# Side-chain edits in a minibinder against YbeY

The target was the endoribonuclease YbeY from Dinoroseobacter shibae. The site comprised acidic strands and loops flanked by helices, with interspersed nonpolar patches.

Target sequence: MTPTIRPDDPARATVEIATEDAAWDALDLEALAGRAVDATLVALDLPPAAFEVSILACDDARIATLNGEFRGKPTPTNVLSWPAEDRAPDTPGGAPHLPDPGDPMAAELGDLALAHGTCAREAAEAGKPLADHVTHLIVHGTLHLLGFDHETDADAARMEGLEVKILQTLNMANPYETPMV

Starting binder, 72 residues in three helices: MSKRDRLQPLVEIRLKRMFKRLVEWYREKGKNLSEEEKEELKREILRYIDEGYNRPPPYVSRAQWRRDNGLQ

Predicted structure:
């Protein structure tokens, strides 16, 4: 079997970022997002080089506008995730429809938007580095792009379990086991 | 303005990447697309992107989802 390897970085996913808030310059967001997306794909036995994610790194006002337009809730939030395709399981509790790395249309997983202000406030309240919080949110958002959800308790437990496992490969603590106090 | 227009910086990134990837995929299959075929490919990619944005609302964090649904 000879996997298709992308010309720019044969071992890594393509993650491109449109930055609209200079506050994001305090992080090496490209490196951080690349590691988060790669770790998520590897955990699902998907070759990172086959896939692409786009990220809007913005402020609270921008994401509130998007949240209003797409969800009817014009308030800031930390992350929004738009899958390129509907990968949700056919039945509740079923497995998501993971992408075929041989299908050039499946290469685009979708988009994330991240709001610096909300992410920074949440990290400060949790007493954790912003980089760790943002890494977790990108793992979370990427799992959504792959069709995972948390509407039922069983789906949430599965998704959170994957997040813990993925963050562990990045040498990060379980964000669900150690609450903010 | 359309939902696609609200995400225009990402739309341009995705269009460029998908176009480049699909042109190369055709070339690897032995097909060099004409300029007319390339323009049609761009239109097909934009339709695909539009369909993705016209789907159910984007996902939020679990904490946000719980707040939206009156859960703790």
């Amino acid at each position: 079997m000879t996997p298709t390897i992308r010309p720019d970085d044969p071992a890594r996913a393509t993650v491109e970022i449109a930055t609209e808030d200079a506050a994001w310059d305090a992080l090496d967001l490209e490196a951080l997002a690349g590691r988060a997306v790669d770790a998520t794909l590897v955990a699902l036995d998907l070759p990172p080089a086959a896939f692409e994610v786009s990220i809007l790194a913005c402020d609270d006002a921008r994401i509130a506008t998007l949240n209003g337009e797409f969800r009817g809730k014009p308030t800031p939030t930390n992350v929004l995730s738009w899958p390129a395709e509907d990968r949700a399981p056919d039945t509740p509790g079923g497995a998501p429809h993971l992408p075929d790395p041989g299908d050039p249309m499946a290469a685009e997983l979708g988009d994330l938007a991240l709001a610096h202000g909300t992410c920074a406030r949440e990290a400060a309240e949790a007493g954790k580095p912003l980089a760790d919080h943002v890494t977790h949110l990108i793992v979370h958002g990427t799992l959504h792009l792959l069709g995972f959800d948390h509407e039922t308790d069983a789906d949430a437990a599965r998704m959170e379990g994957l997040e813990v496992k993925i963050l562990q490969t990045l040498n990060m603590a379980n964000p669900y086991e150690t609450p903010m106090v | 303005m359309s939902k696609r227009d609200r995400l225009q910086p990402l739309v341009e990134i995705r269009l460029k990447r998908m176009f480049k990837r699909l042109v190369e995929w055709y070339r690897e299959k032995g097909k060099n697309l004409s300029e007319e075929e390339k323009e049609e490919l761009k239109r097909e990619i934009l339709r695909y992107i539009d369909e993705g944005y016209n789907r159910p609302p984007p996902y939020v964090s679990r904490a946000q989802w719980r707040r939206d649904n009156g859960l703790q």

All structures and binding changes were computed, not measured in the laboratory. Each mutant was made from and compared with the parent sequence, meaning the best design up to that point.

## Glutamate in place of Arg21

Arg21, in helix 1, formed a salt bridge with target Glu52, hydrogen-bonded to the Pro104 backbone and contacted Ala107. Of the two designs, the parent sequence was the better predicted binder. Glu21 lost these contacts and sat near target Glu52, probably replacing attraction with repulsion.

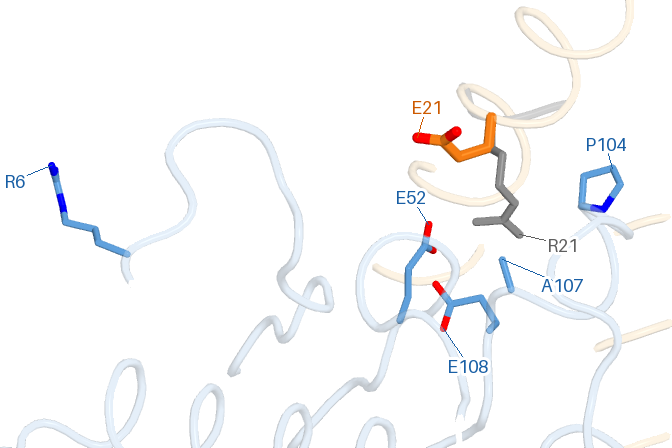
Glutamate (orange) in place of Arg21 (gray), with target residues (blue) including Glu52, Pro104 and Ala107. Throughout, dashed lines are the polar contacts of just the one model drawn; the description keeps to bonds found in a majority of the models.

## Phenylalanine in place of Tyr48

Tyr48, in helix 2, packed against target Glu85 and Met105 and hydrogen-bonded to both. Predicted binding stayed about level. Phe48 lost the hydrogen bonds but kept the packing and added target Ala84, suggesting that the hydroxyl was dispensable.

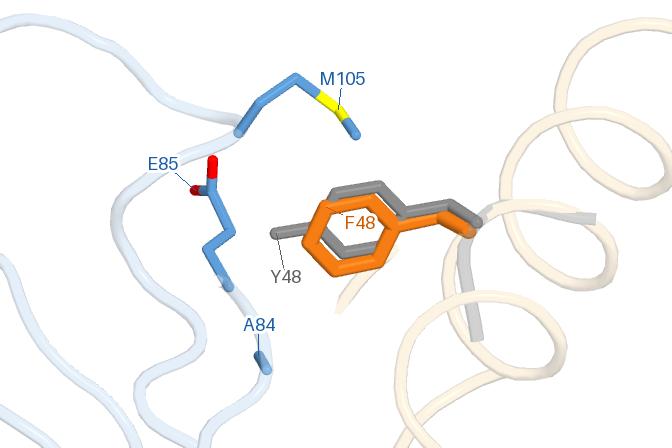
Phenylalanine in place of Tyr48, with target Ala84, Glu85 and Met105.

## Tyrosine in place of Trp25

Trp25, in helix 1, rested on target Pro104. The mutant was predicted to associate about as readily as the parent sequence. Tyr25 kept the contact, so either aromatic ring apparently served to cover the proline.

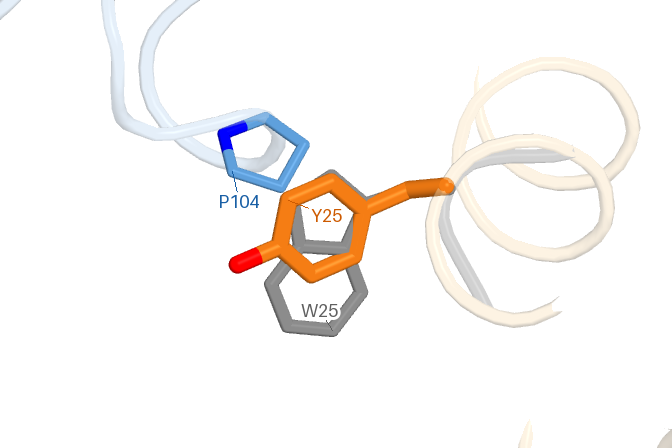
Tyrosine in place of Trp25, with target Pro104.

## Tyrosine in place of Leu10

Leu10, in helix 1, packed against target strand residues Ser54, Ile55, Leu56 and Asp111. Modelled binding worsened sharply. Tyr10 touched only target Ala18 and Leu56, and binder Leu7 lost contact with target Trp82. The larger ring probably fitted poorly where leucine had nestled.

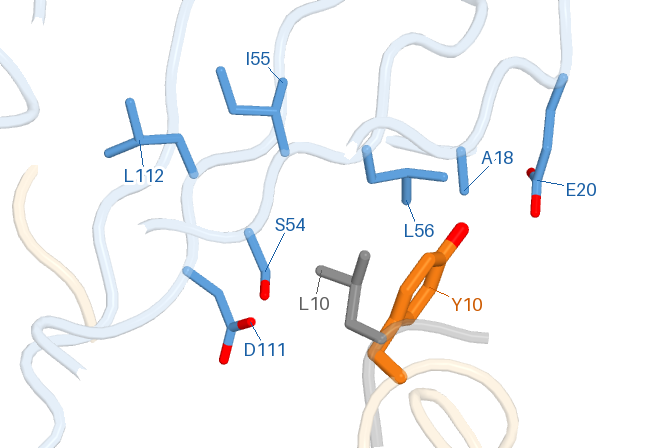
Tyrosine in place of Leu10, with target Ala18, Ser54, Ile55, Leu56 and Asp111.

## Glutamate in place of Leu10, phenylalanine in place of Tyr59

Leu10 lay on the target's strands, while loop residue Tyr59 paired backbones with target Ser81 and contacted Pro83, His144 and Asp149. The parent sequence was by far the better predicted binder. Phe59 kept tyrosine's contacts, whereas Glu10 lost leucine's packing and approached the like charge of target Asp111. This implicated Glu10, although the pair could not separate the edits.

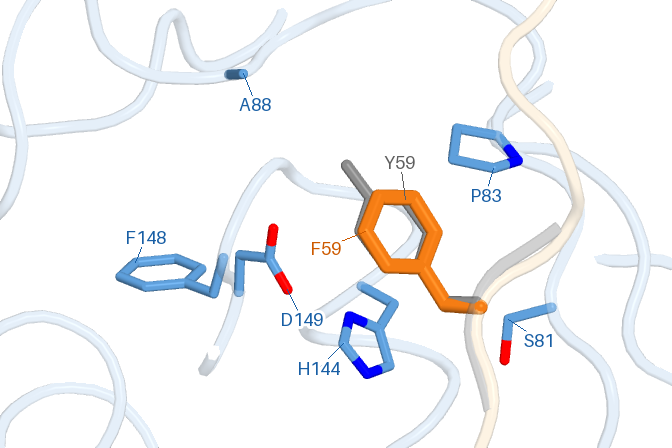
Phenylalanine in place of Tyr59, with target Ser81, Pro83, His144 and Asp149.

## Phenylalanine in place of both Tyr59 and Asp68

Tyr59 lay along target Ser81, and Asp68, in helix 3, formed a salt bridge with target Arg71 and touched Lys73. Computed binding barely moved. The binder shifted, leaving Phe59 only grazing the target and Phe68 without a stable partner. New contacts from binder Pro58 to target Pro83 and His144 may have compensated.

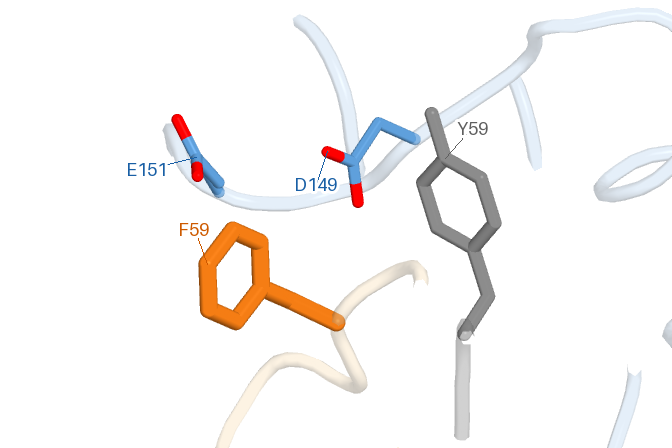
Phenylalanine in place of Tyr59, with target Asp149 and Glu151 and the old binder overlaid on the new pose.

## Lysine in place of Arg14

Arg14, in helix 1, formed salt bridges with target Glu108 and Asp111. The mutant was predicted to associate more readily and became the parent sequence. Lys14 kept only the Asp111 bridge but packed against target Ser54, Glu108 and Asp111. Its slimmer cationic end may have fitted better among these residues.

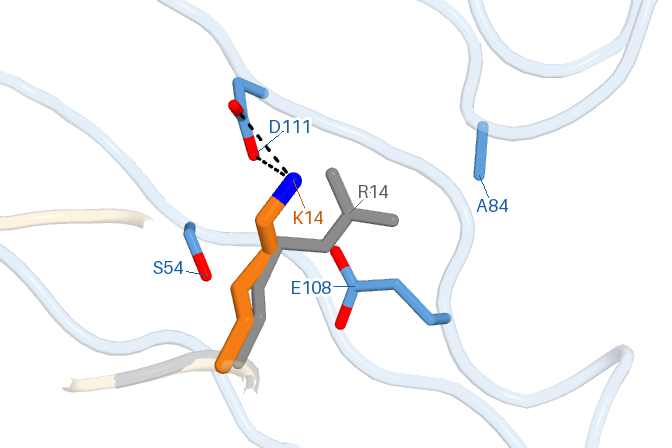
Lysine in place of Arg14, with target Ser54, Glu108 and Asp111.

## Histidine in place of Met18

Met18, in helix 1, packed against target Met105 and Glu108. Predicted binding worsened. His18 touched the same residues, so the contacts offered little explanation, though a rigid, polar ring might suit target Met105 less than flexible methionine did.

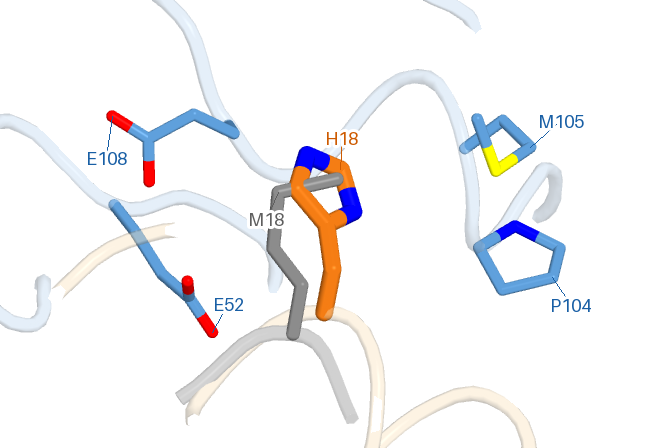
Histidine in place of Met18, with target Met105 and Glu108.

## Aspartate in place of Tyr59

Tyr59 paired with the target's Ser81 backbone and contacted Pro83, His144 and Asp149. Neither design was the clearly better predicted binder. Asp59 lost those contacts and lay near acidic target Glu151, but binder Pro58 again reached target Pro83 and His144. The loop seemed able to rearrange at little cost.

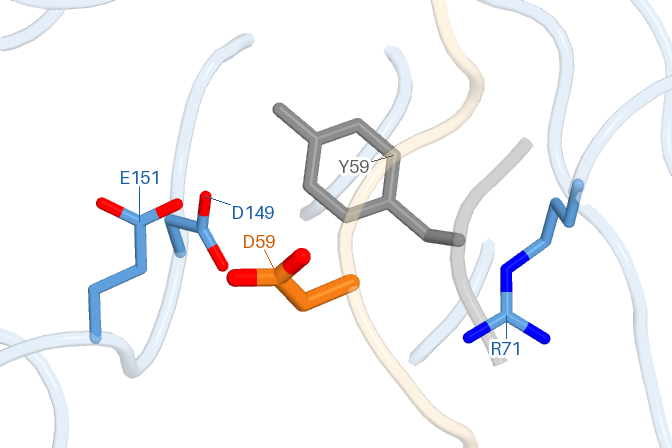
Aspartate in place of Tyr59, with target Arg71, Asp149 and Glu151 and the old binder overlaid on the new pose.

## Glutamate in place of Leu10

Leu10 still covered target Ser54, Ile55, Leu56 and Asp111. Expected binding fell steeply. Glu10 merely brushed target Ala18, and binder Leu7 lost target Leu66 and Trp82. This edit alone could thus account for the earlier double mutant's decline. Together with the tyrosine result, it suggested a need for a compact, nonpolar side chain.

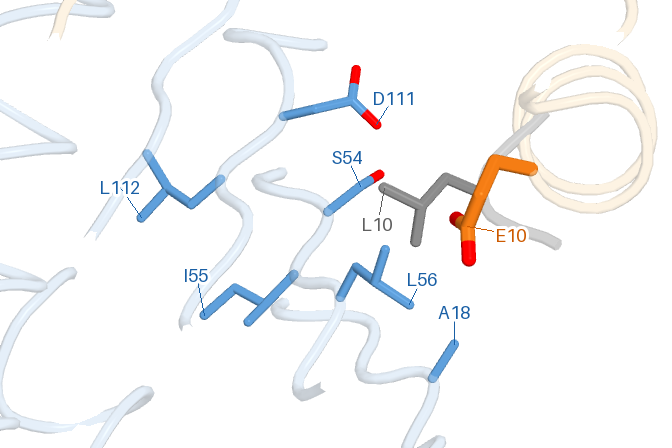
Glutamate in place of Leu10, with target Ala18, Ser54, Ile55, Leu56 and Asp111.

## Tyrosine in place of Arg6, phenylalanine in place of Tyr48

Binder Arg6, in helix 1, formed a salt bridge with target Glu69 and a backbone hydrogen bond to target Arg62. Tyr48 hydrogen-bonded to target Glu85 and Met105. The mutant was predicted to bind more readily, and both edits entered the parent sequence.

Tyr6 kept the backbone bond and both hydrogen-bonded to and packed against target Glu69. Phe48 lost its hydrogen bonds but extended its packing to target Glu108. The earlier neutrality of Phe48 hinted at a contribution from Tyr6, but that edit was never tested alone.

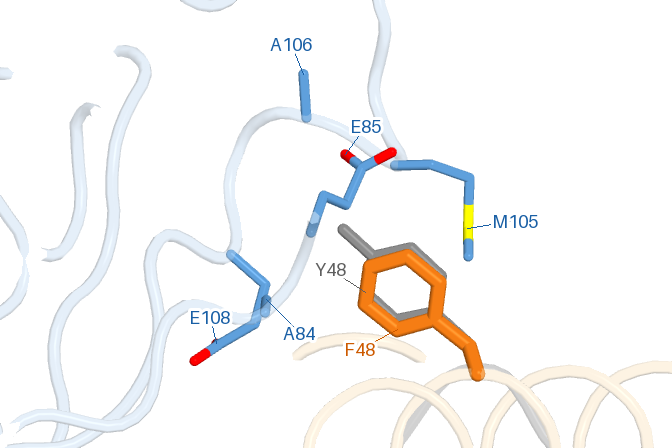
Phenylalanine in place of Tyr48, with target Ala84, Glu85, Met105 and Glu108.

## Tyrosine in place of Trp25, serine in place of Arg62

Trp25 covered target Pro104. Binder Arg62, in helix 3, contacted target His150 and Ala156 and formed salt bridges with Asp153 and Glu160. Modelled binding held steady. Tyr25 stayed on the proline and Ser62 touched only target His150, suggesting that the bridges added little.

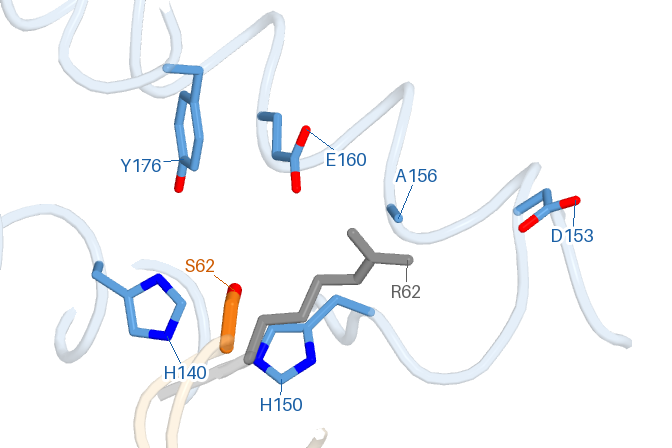
Serine in place of binder Arg62, with target His150, Asp153, Ala156 and Glu160.

## Serine in place of both Gly52 and Arg62

Gly52, in helix 2, grazed target Pro83 and Ala84, while binder Arg62 bridged target Asp153 and Glu160. Neither design had a clear predicted advantage. Ser52 packed against target Ala84, and Ser62 made only faint contacts. A new salt bridge from binder Asp68 to target Lys73 may have offset any loss.

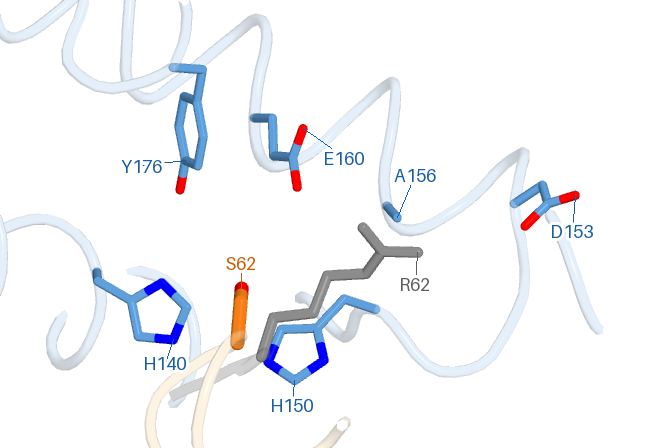
Serine in place of binder Arg62, with target His140, His150, Glu160 and Tyr176.

## Glutamate in place of Asp68

Asp68 paired with target Arg71 and touched Lys73. Predicted binding remained much the same. Glu68 preserved both interactions, so the longer side chain was apparently easy to accommodate.

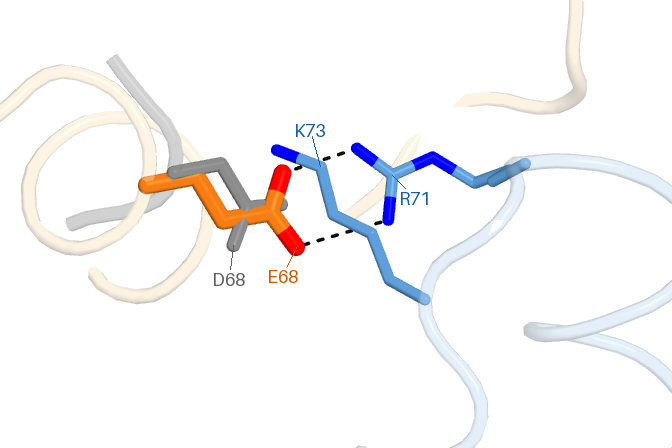
Glutamate in place of Asp68, with target Arg71 and Lys73.

## Asparagine in place of Arg55, isoleucine in place of Arg62

Loop residue Arg55 by then only skimmed target Glu85 and Asp86, and binder Arg62 bridged target Asp153 and Glu160. The mutant was expected to associate about as readily as the parent sequence. Asn55 remained peripheral, and Ile62 packed against target His140, His150 and Glu160. Binder Arg66 took up a salt bridge with target Glu160, perhaps compensating.

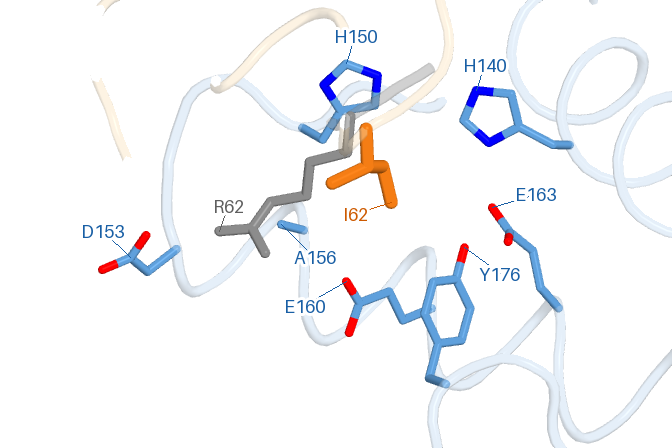
Isoleucine in place of binder Arg62, with target His140, His150, Asp153 and Glu160.

## Tyrosine in place of Arg62

Binder Arg62 contacted target His150 and Ala156 alongside its acidic partners. Computed binding was essentially unchanged. Tyr62 kept the packing without the salt bridges, and this single edit supported the inference that the position needed no charge.

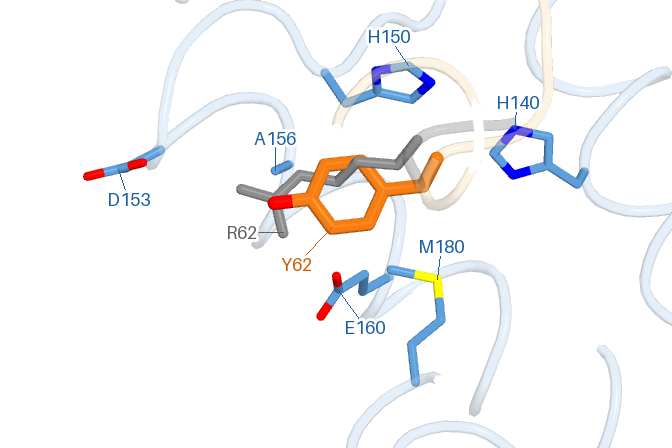
Tyrosine in place of binder Arg62, with target His150, Asp153, Ala156 and Glu160.

## The resulting design and the target's preferences

The best design carried tyrosine in place of Arg6, lysine in place of Arg14 and phenylalanine in place of Tyr48. It was predicted to bind far better than the starting design, with a confidently modelled interface.

Final sequence: MSKRDYLQPLVEIKLKRMFKRLVEWYREKGKNLSEEEKEELKREILRFIDEGYNRPPPYVSRAQWRRDNGLQ

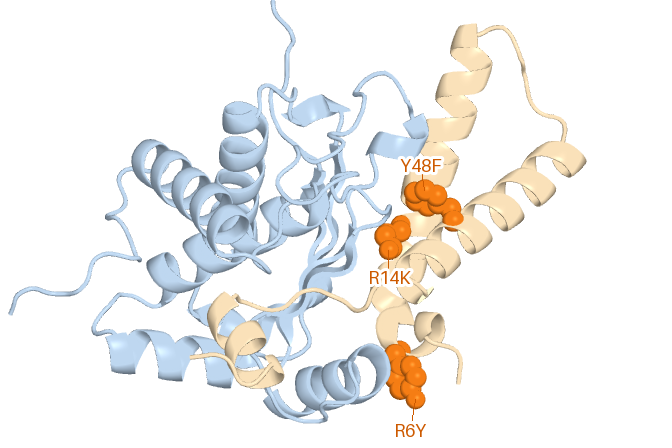
The final complex, with the target pale blue, the binder pale orange and the changed side chains as orange spheres.

The predictions pointed to helix 1 as the main anchor. They favored leucine at binder position 10 against the target's strands, methionine at 18 beside target Met105, and positive charges facing the acidic surface: lysine at 14 for target Asp111 and arginine at 21 for target Glu52. Tyr6 and Phe48 were favored as a pair. Binder Leu7, Arg17 and Tyr53 also made extensive contacts but were never varied.

Either aromatic residue tried at position 25 sufficed, and positions 59, 62 and 68 tolerated varied chemistry, even when salt bridges or hydrogen bonds were lost. The predictions argued against histidine at 18, glutamate at 21 and, most strongly, a bulky ring or negative charge at 10.